# Mutating a minibinder against an OsmC family peroxiredoxin

The target was an OsmC family peroxiredoxin from Actinomycetota.

Target sequence: MPNSKQFQYEVDVAWDGRRASTLASGDLPAILSGPPSDFPMGEPDRWSPEQLFLAGLASCTMISFLAHAEHKGVEVTGYSASIGGTVMRRVEDGRYAFVHVHQRPSVTVAAGQAERARELIGKAERDCFISASTTAEVQNDWEIAEA

Starting binder sequence: NRRRRRISRIIGQARFYAYQLRKVRRILRRYGDRLSPAQIAALRAIAAALARRIIALHRAIRDYGDVQGFLAMLNEIFADEPDNDSYYGEAERQ

Structure prediction before any mutation:
């Protein structure tokens, strides 16, 4: 309890007209955002909030896995993932929200290490801040292969 | 065969609970101003319990791979409920 850590993150949003925005954090490259292109006032060449949510979850899952792999001496030689999600009325209160996210990570590790890599999955999923921060059911279907 | 029976049971249970949840929500929506605070609280507790059962079944169906069919069934059952979402839900879907 006295040794718990706390982390702070900041993002600024600037309106670019219509429904478009520029997202900034410190000296990071800016992110251009707007509604999905099939929505009213859609912005076809910008990231939607839904895509940013999924991107954050996918990136967080990868980072968590890689950190655990490094700690346990598992050599990762490749990582990619596809991720998608469903927004609909949720049963809790009828509000529109992500109710399901399906992620398919594909990981390649050094020969002989696939079993050790599979043992990391549970902790990698639990340690992801983004996954813990959503009420959606997150389904991860991992594929782990050896080089 | 055993897997198919389990999928069918999960879908059937979820459909039953979803119909009940819709019914409870309709009562609250249509008659809520005529109900006592105790009656409202009881109905909300029943709705919460039904929602929790549906959520558990959602988690269970995940292992059998028919998640999209499960979600489509729920969306259909609740299709006539009012949208409570603001601009992003209502305006952006028009």
């Amino acid at each position: 309890m006295p040794n718990s850590k706390q982390f702070q993150y900041e993002v600024d949003v600037a309106w670019d007209g219509r429904r478009a925005s520029t997202l900034a954090s410190g000296d990071l490259p800016a992110i251009l955002s707007g509604p999905p292109s099939d929505f009213p006032m859609g912005e076809p060449d910008r990231w939607s909030p839904e895509q940013l949510f999924l991107a954050g979850l996918a990136s967080c899952t990868m980072i968590s896995f890689l950190a655990h792999a490094e700690h346990k001496g598992v050599e990762v030689t490749g990582y990619s993932a596809s991720i998608g999600g469903t927004v609909m009325r949720r049963v809790e209160d009828g509000r529109y929200a992500f109710v399901h996210v399906h992620q398919r990570p594909s990981v390649t590790v050094a020969a002989g290490q696939a079993e050790r890599a599979r043992e990391l999955i549970g902790k990698a999923e639990r340690d992801c801040f983004i996954s813990a921060s959503t009420t959606a059911e997150v389904q991860n279907d991992w594929e782990i292969a050896e080089a | 065969n055993r897997r198919r029976r389990r999928i069918s049971r999960i879908i059937g249970q979820a459909r039953f609970y979803a119909y009940q949840l819709r019914k409870v929500r309709r009562i609250l929506r249509r008659y809520g101003d005529r109900l006592s605070p105790a009656q409202i609280a009881a109905l909300r507790a029943i709705a919460a319990a039904l929602a929790r059962r549906i959520i558990a079944l959602h988690r269970a169906i995940r292992d059998y791979g028919d998640v999209q069919g499960f979600l489509a069934m729920l969306n259909e059952i609740f299709a006539d409920e009012p949208d409570n979402d603001s601009y992003y839900g209502e305006a952006e879907r028009q």

All structures and changes in binding described here were predicted by a computational model, not measured.

Variant 1. R59→Q, in the binder's second helix, was predicted to be harmless. The arginine had rested against the target's E137 and formed a salt bridge with it, whereas the neutral glutamine only grazed that residue. The binder's R62 also paired with E137 in the starting design, which may have made the charge at position 59 dispensable. With nothing gained, the starting design remained the parent sequence.

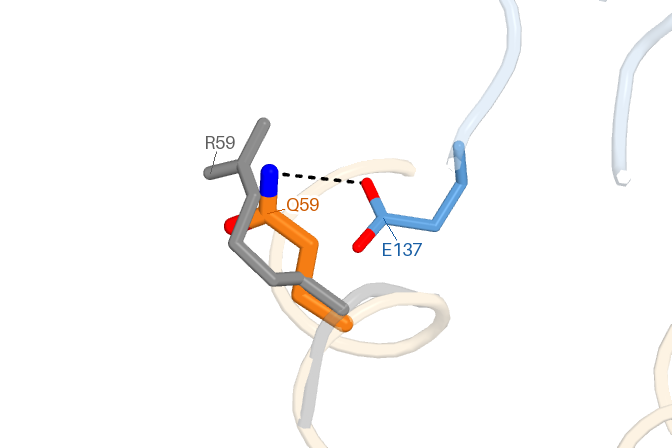
R59→Q beside the target's E137, with the old side chain in gray, the new one in orange and the target in blue. Throughout, dashed lines are the polar contacts of just the one model drawn; the text counts only contacts that most of the models share.

Variant 2. R25→S in the first helix and A51→W in the second were together predicted to be very harmful. R25 had hydrogen-bonded to the backbone of the target's V91, and the small A51 had sat against the same valine. The mutated binder could not be placed reliably on the target, so its contacts were unknown. Serine may have been too short for the hydrogen bond, or tryptophan too large for the space, but neither was tested alone. Both were discarded.

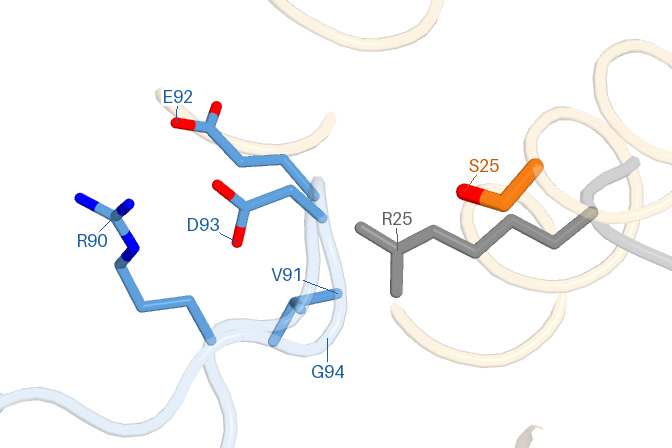
R25→S with the target's R90, V91, E92, D93 and G94.

Variant 3. Combining H58→I in the second helix with Q94→M at the C-terminus gave what was expected to be a weaker binder. H58 had lain against the target's H100 and E137, with a hydrogen bond to H100. Isoleucine, whose side chain cannot form such a bond, kept only the E137 contact, and new polar contacts elsewhere did not compensate. Binder position 94 had no lasting contact before or after, so losing the histidine was the likelier cause. Neither mutation was kept.

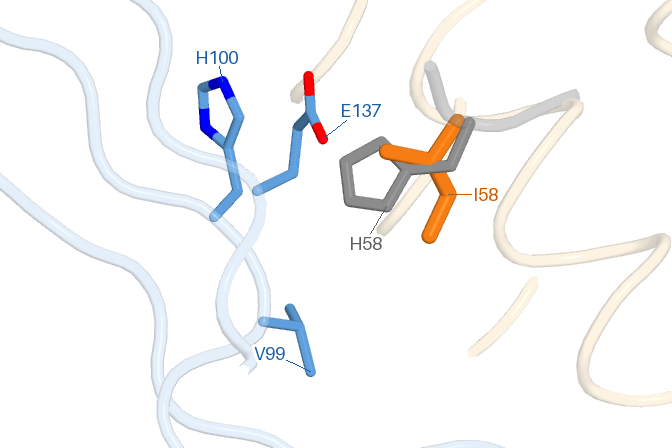
H58→I with the target's V99, H100 and E137.

Variant 4. R62→M, in the second helix, was predicted to be helpful. The arginine had formed a salt bridge with the target's E137, hydrogen-bonded to the backbone of V138 and leaned on Q139. Methionine gave up those polar bonds and settled against H100 and Q139. A flexible, nonpolar side chain may have covered this patch of the target's strands better, while the binder's R59 still supplied a charge for E137. This variant became the parent sequence.

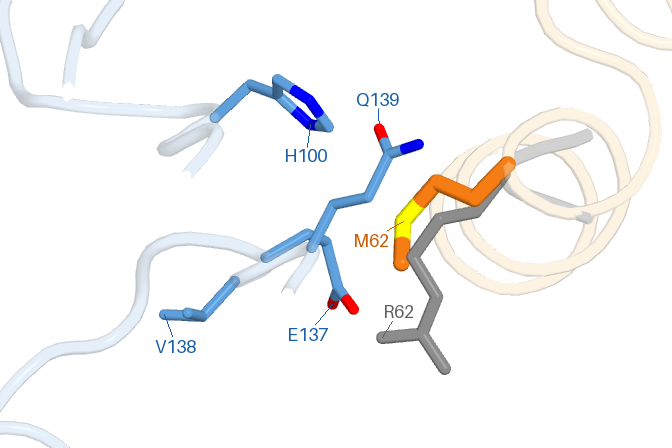
R62→M with the target's H100, E137, V138 and Q139.

Variant 5. The first-helix mutation F16→K was predicted to make no real difference. Neither side chain held a contact with the target, which probably explained why an aromatic ring could be exchanged for a charge. The binder's Y88 drew away from the target's P35 and E50 at no apparent cost. The parent sequence kept F16.

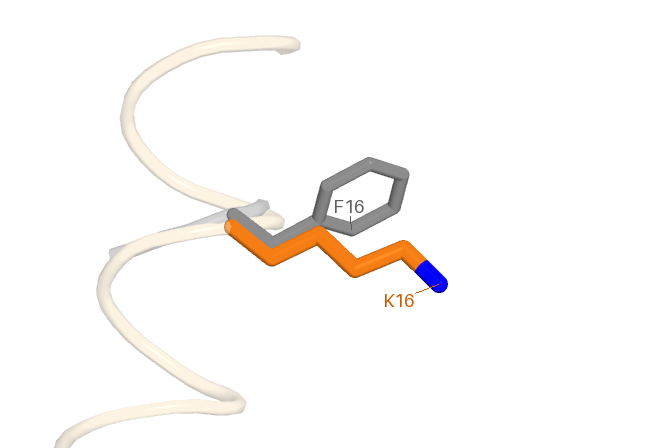
F16→K, with no target residue near enough to draw.

Variant 6. R59→L in the second helix, paired with E90→N in the binder's C-terminal loop, was predicted to be harmful. Leucine still lay against the target's E137 but could not form a salt bridge. E90 had only brushed the target's F39 and P40, and asparagine made no consistent contact. The lost salt bridge seemed the more plausible cause, although the pairing left that open. The parent sequence was unchanged.

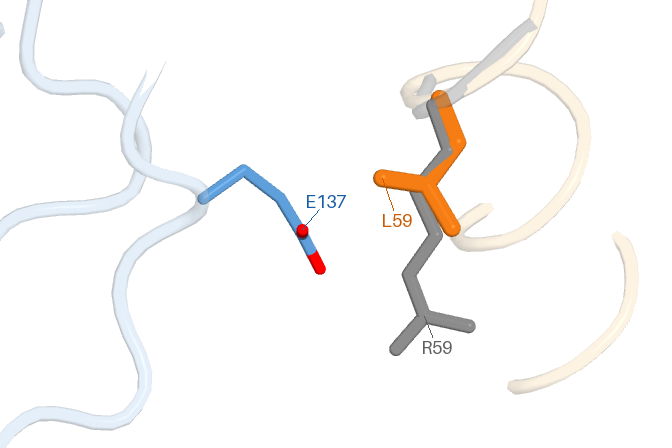
R59→L beside the target's E137.

Variant 7. With M62→S, the design was expected to be a weaker binder. Where methionine had fitted against the target's H100 and Q139, the short, polar serine hardly reached them or E137. This suggested that the earlier gain depended on what methionine added, and that simply removing arginine was not enough. M62 stayed.

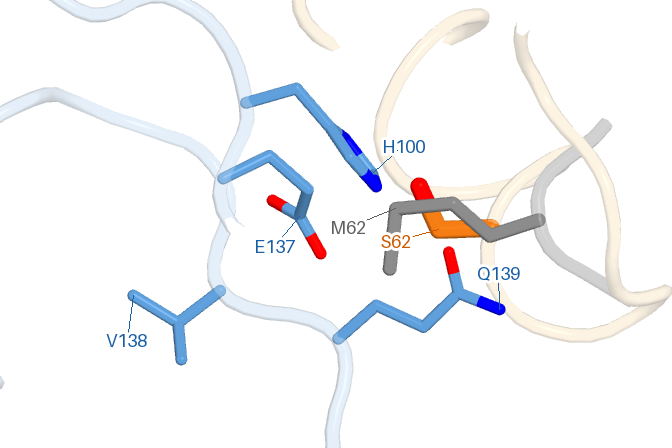
M62→S with the target's H100, E137, V138 and Q139.

Variant 8. E81→R, a charge reversal in the C-terminal loop, was predicted to be harmless. E81 had used its backbone to hydrogen-bond to the target's R89. The variant lost that bond and put a positive charge close to R89, which would normally be unfavorable. The contacts did not explain the tolerance, though a loop may have room to adjust. The mutation was not carried forward.

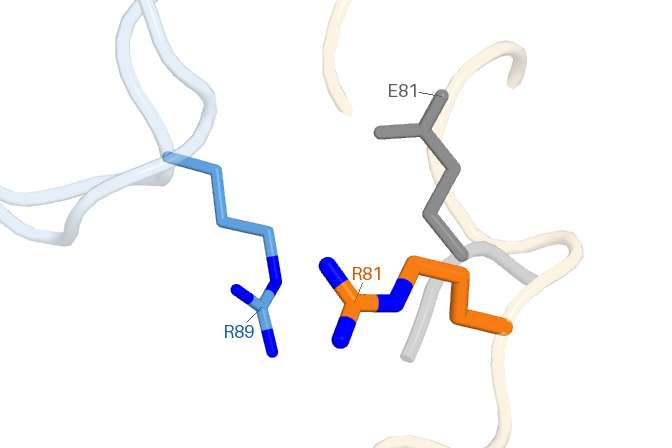
E81→R beside the target's R89.

Variant 9. The prediction for H58→R, in the second helix, was that it would be harmful. Arginine only skimmed the target's V99 and E137, losing histidine's hydrogen bond and close fit to H100. The binder's L71 also lost its contact with H100. Both replacements tried at position 58 had now let go of H100, suggesting that the site favored a compact ring able to hydrogen-bond. H58 was retained.

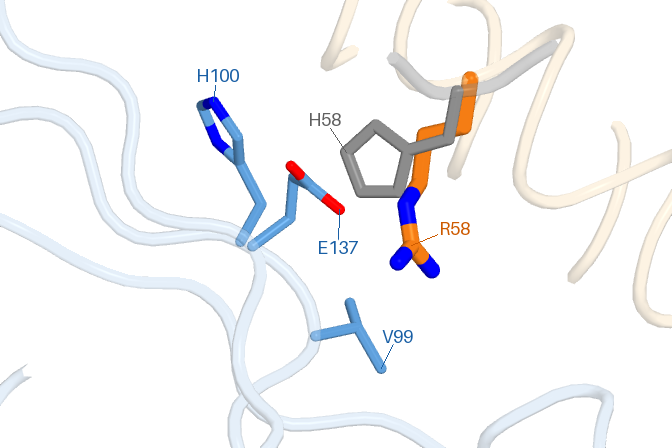
H58→R with the target's V99, H100 and E137.

Variant 10. R59→F on its own was predicted to be harmful, and it was dropped. Phenylalanine made only glancing contact with the target's E137 and offered nothing to its negative charge. Glutamine had been tolerated here, but that was while the binder still had R62. Once methionine occupied position 62, the salt bridge from R59 probably mattered more, a reading that also fitted the leucine variant.

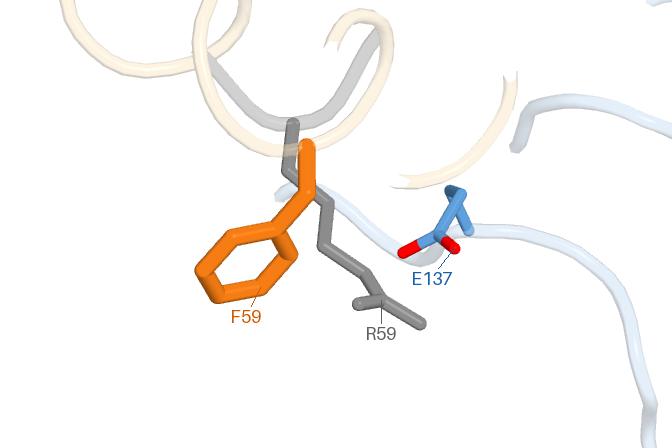
R59→F beside the target's E137.

Variant 11. In the C-terminal loop, Y88→D was predicted to leave binding about the same. Tyrosine had touched the target's P35, F39 and E50 and hydrogen-bonded to E50, while aspartate held none of these contacts. The binder's R93 picked up a salt bridge with E50, so the loop may have traded one attachment for another. Y88 remained in the parent sequence.

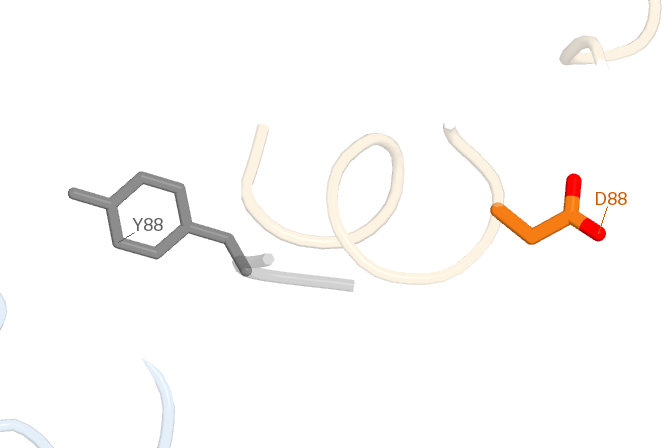
Y88→D, with the old binder overlaid on the new pose and no target residue near enough to draw.

Variant 12. Near the end of the same loop, R93→N was predicted to be harmless. Neither residue had a stable contact with the target. Other loop contacts shifted, with the binder's Y87 meeting the target's F39 while the binder's D83 and Y88 loosened against Y96 and E50, respectively. The loop again appeared to have several comparable arrangements, and the mutation was not adopted.

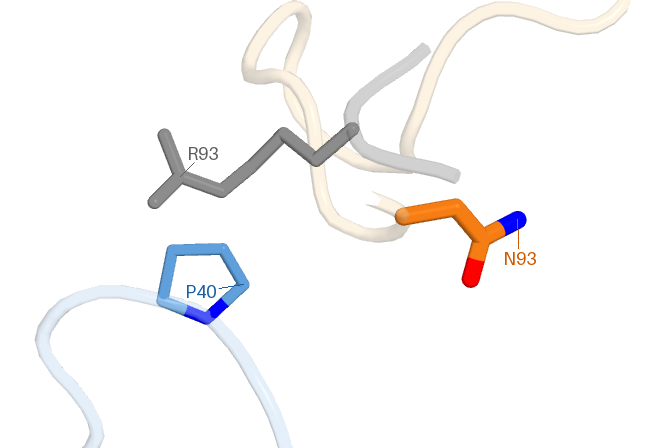
R93→N near the target's P40.

Variant 13. I55→K, in the second helix, was expected to make a stronger binder. Isoleucine had lain against the target's V91 and E92. Lysine preserved those contacts and added salt bridges to E92 and E137, plus a hydrogen bond to the backbone of T135. Its hydrocarbon stem apparently did isoleucine's job while its charged tip reached the acidic side chains. The binder's L21 also came to rest on V91. K55 joined M62 in the parent sequence.

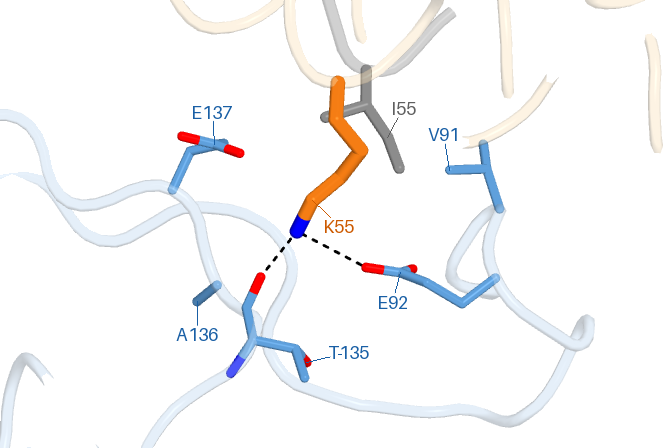
I55→K with the target's V91, E92, T135, A136 and E137.

Variant 14. R25→Y in the first helix and F78→W in the third were jointly predicted to be helpful. Tyrosine kept the hydrogen bond to the backbone of the target's V91 and added one to the backbone of E92. F78 had only lightly touched the target's R89 and V91, but the larger tryptophan spread across R89, R90, V91, D93 and G94 and hydrogen-bonded to the backbone of R89. At V91, the binder's I77 gained contact as I54 lost it. Both new rings carry a hydrogen-bond donor, which plausibly suited this stretch of accessible backbone, but their contributions could not be separated. Both entered the parent sequence.

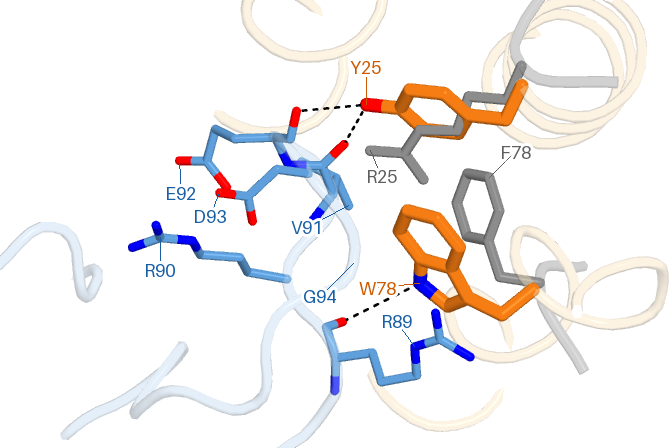
F78→W and R25→Y with the target's R89, R90, V91, E92, D93 and G94.

Variant 15. Early in the first helix, I7→V was predicted to be neutral. Neither residue engaged the target, so trimming a methyl group probably left the interface undisturbed. The parent sequence kept I7.

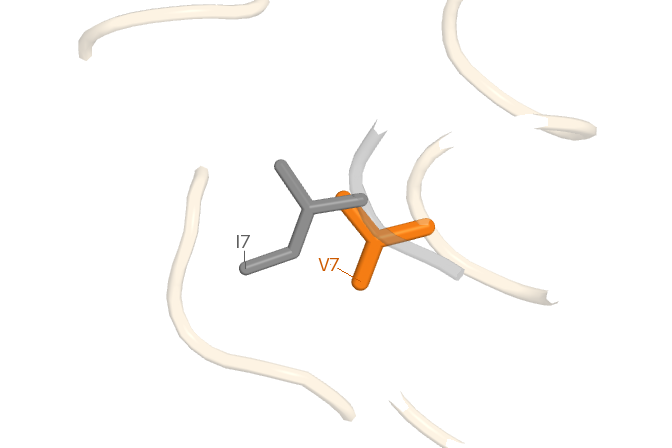
I7→V, with no target residue close enough to show.

Variant 16. D66→E, in the loop between the second and third helices, was predicted to be harmful. Neither acidic side chain had a persistent target contact, but the interface changed elsewhere. The binder's K55 lost its bonds to the target's T135 and E137, and M62 left H100, while the binder's Y64 moved against H100 and H102. The longer side chain may have altered the turn and displaced the second helix. The mutation was rejected.

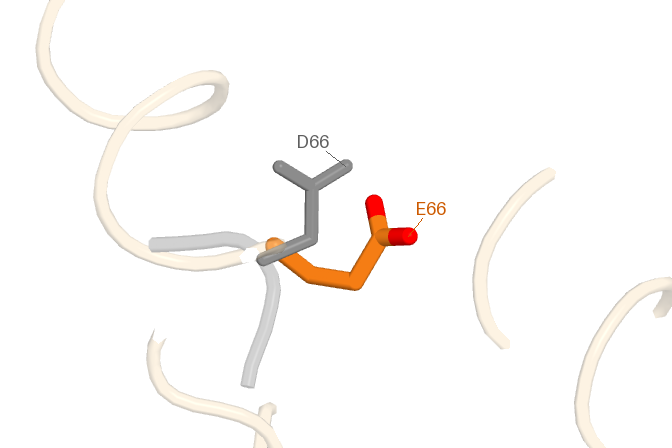
D66→E, with no target residue within drawing range.

Variant 17. E90→I, in the C-terminal loop, was predicted to be harmless. Neither glutamate nor isoleucine stayed in contact with the target, so the added hydrophobic surface presumably had nothing to bury itself against. The parent sequence stayed as it was.

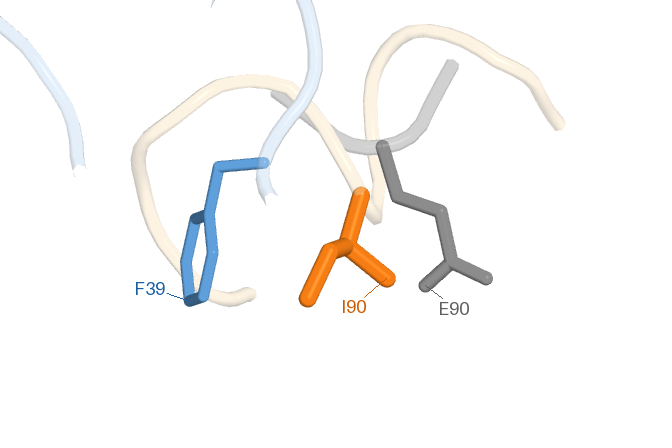
E90→I near the target's F39.

The best design was variant 14, carrying R25→Y, I55→K, R62→M and F78→W. It was expected to be a much stronger binder than the starting design, and its interface was modelled with confidence.

Final binder sequence: NRRRRRISRIIGQARFYAYQLRKVYRILRRYGDRLSPAQIAALRAIAAALARRIKALHRAIMDYGDVQGFLAMLNEIWADEPDNDSYYGEAERQ

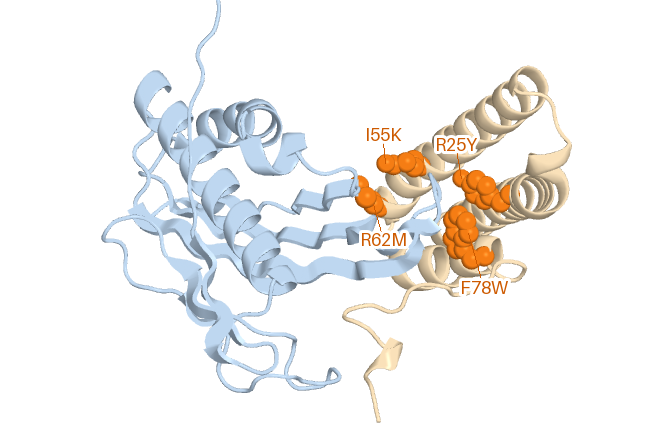
The final complex, with the target in pale blue, the binder in pale orange and the side chains that differ from the start as orange spheres.

Overall, the predictions favored a binder that gripped two neighboring parts of the target. Along the target's R89 to G94, they favored hydrogen-bonding aromatics at binder positions 25 and 78, tested as a pair, with L21, A51 and I77 around the target's V91. On the strands bearing the target's H100, E137 and Q139, they favored histidine at binder position 58, a positive charge at 59 and a long nonpolar side chain at 62. The binder's V67 and L71, never mutated, also covered H100. Lysine at 55 linked the two regions by pairing with the target's E92 and E137.

The predictions argued against combining serine at binder position 25 with tryptophan at 51, replacing H58, shrinking M62 to serine, or making position 59 hydrophobic once R62 was gone. They also favored leaving D66 alone despite its lack of direct contact. Single mutations in the C-terminal loop, or at first-helix positions away from the target, brought little predicted gain or loss.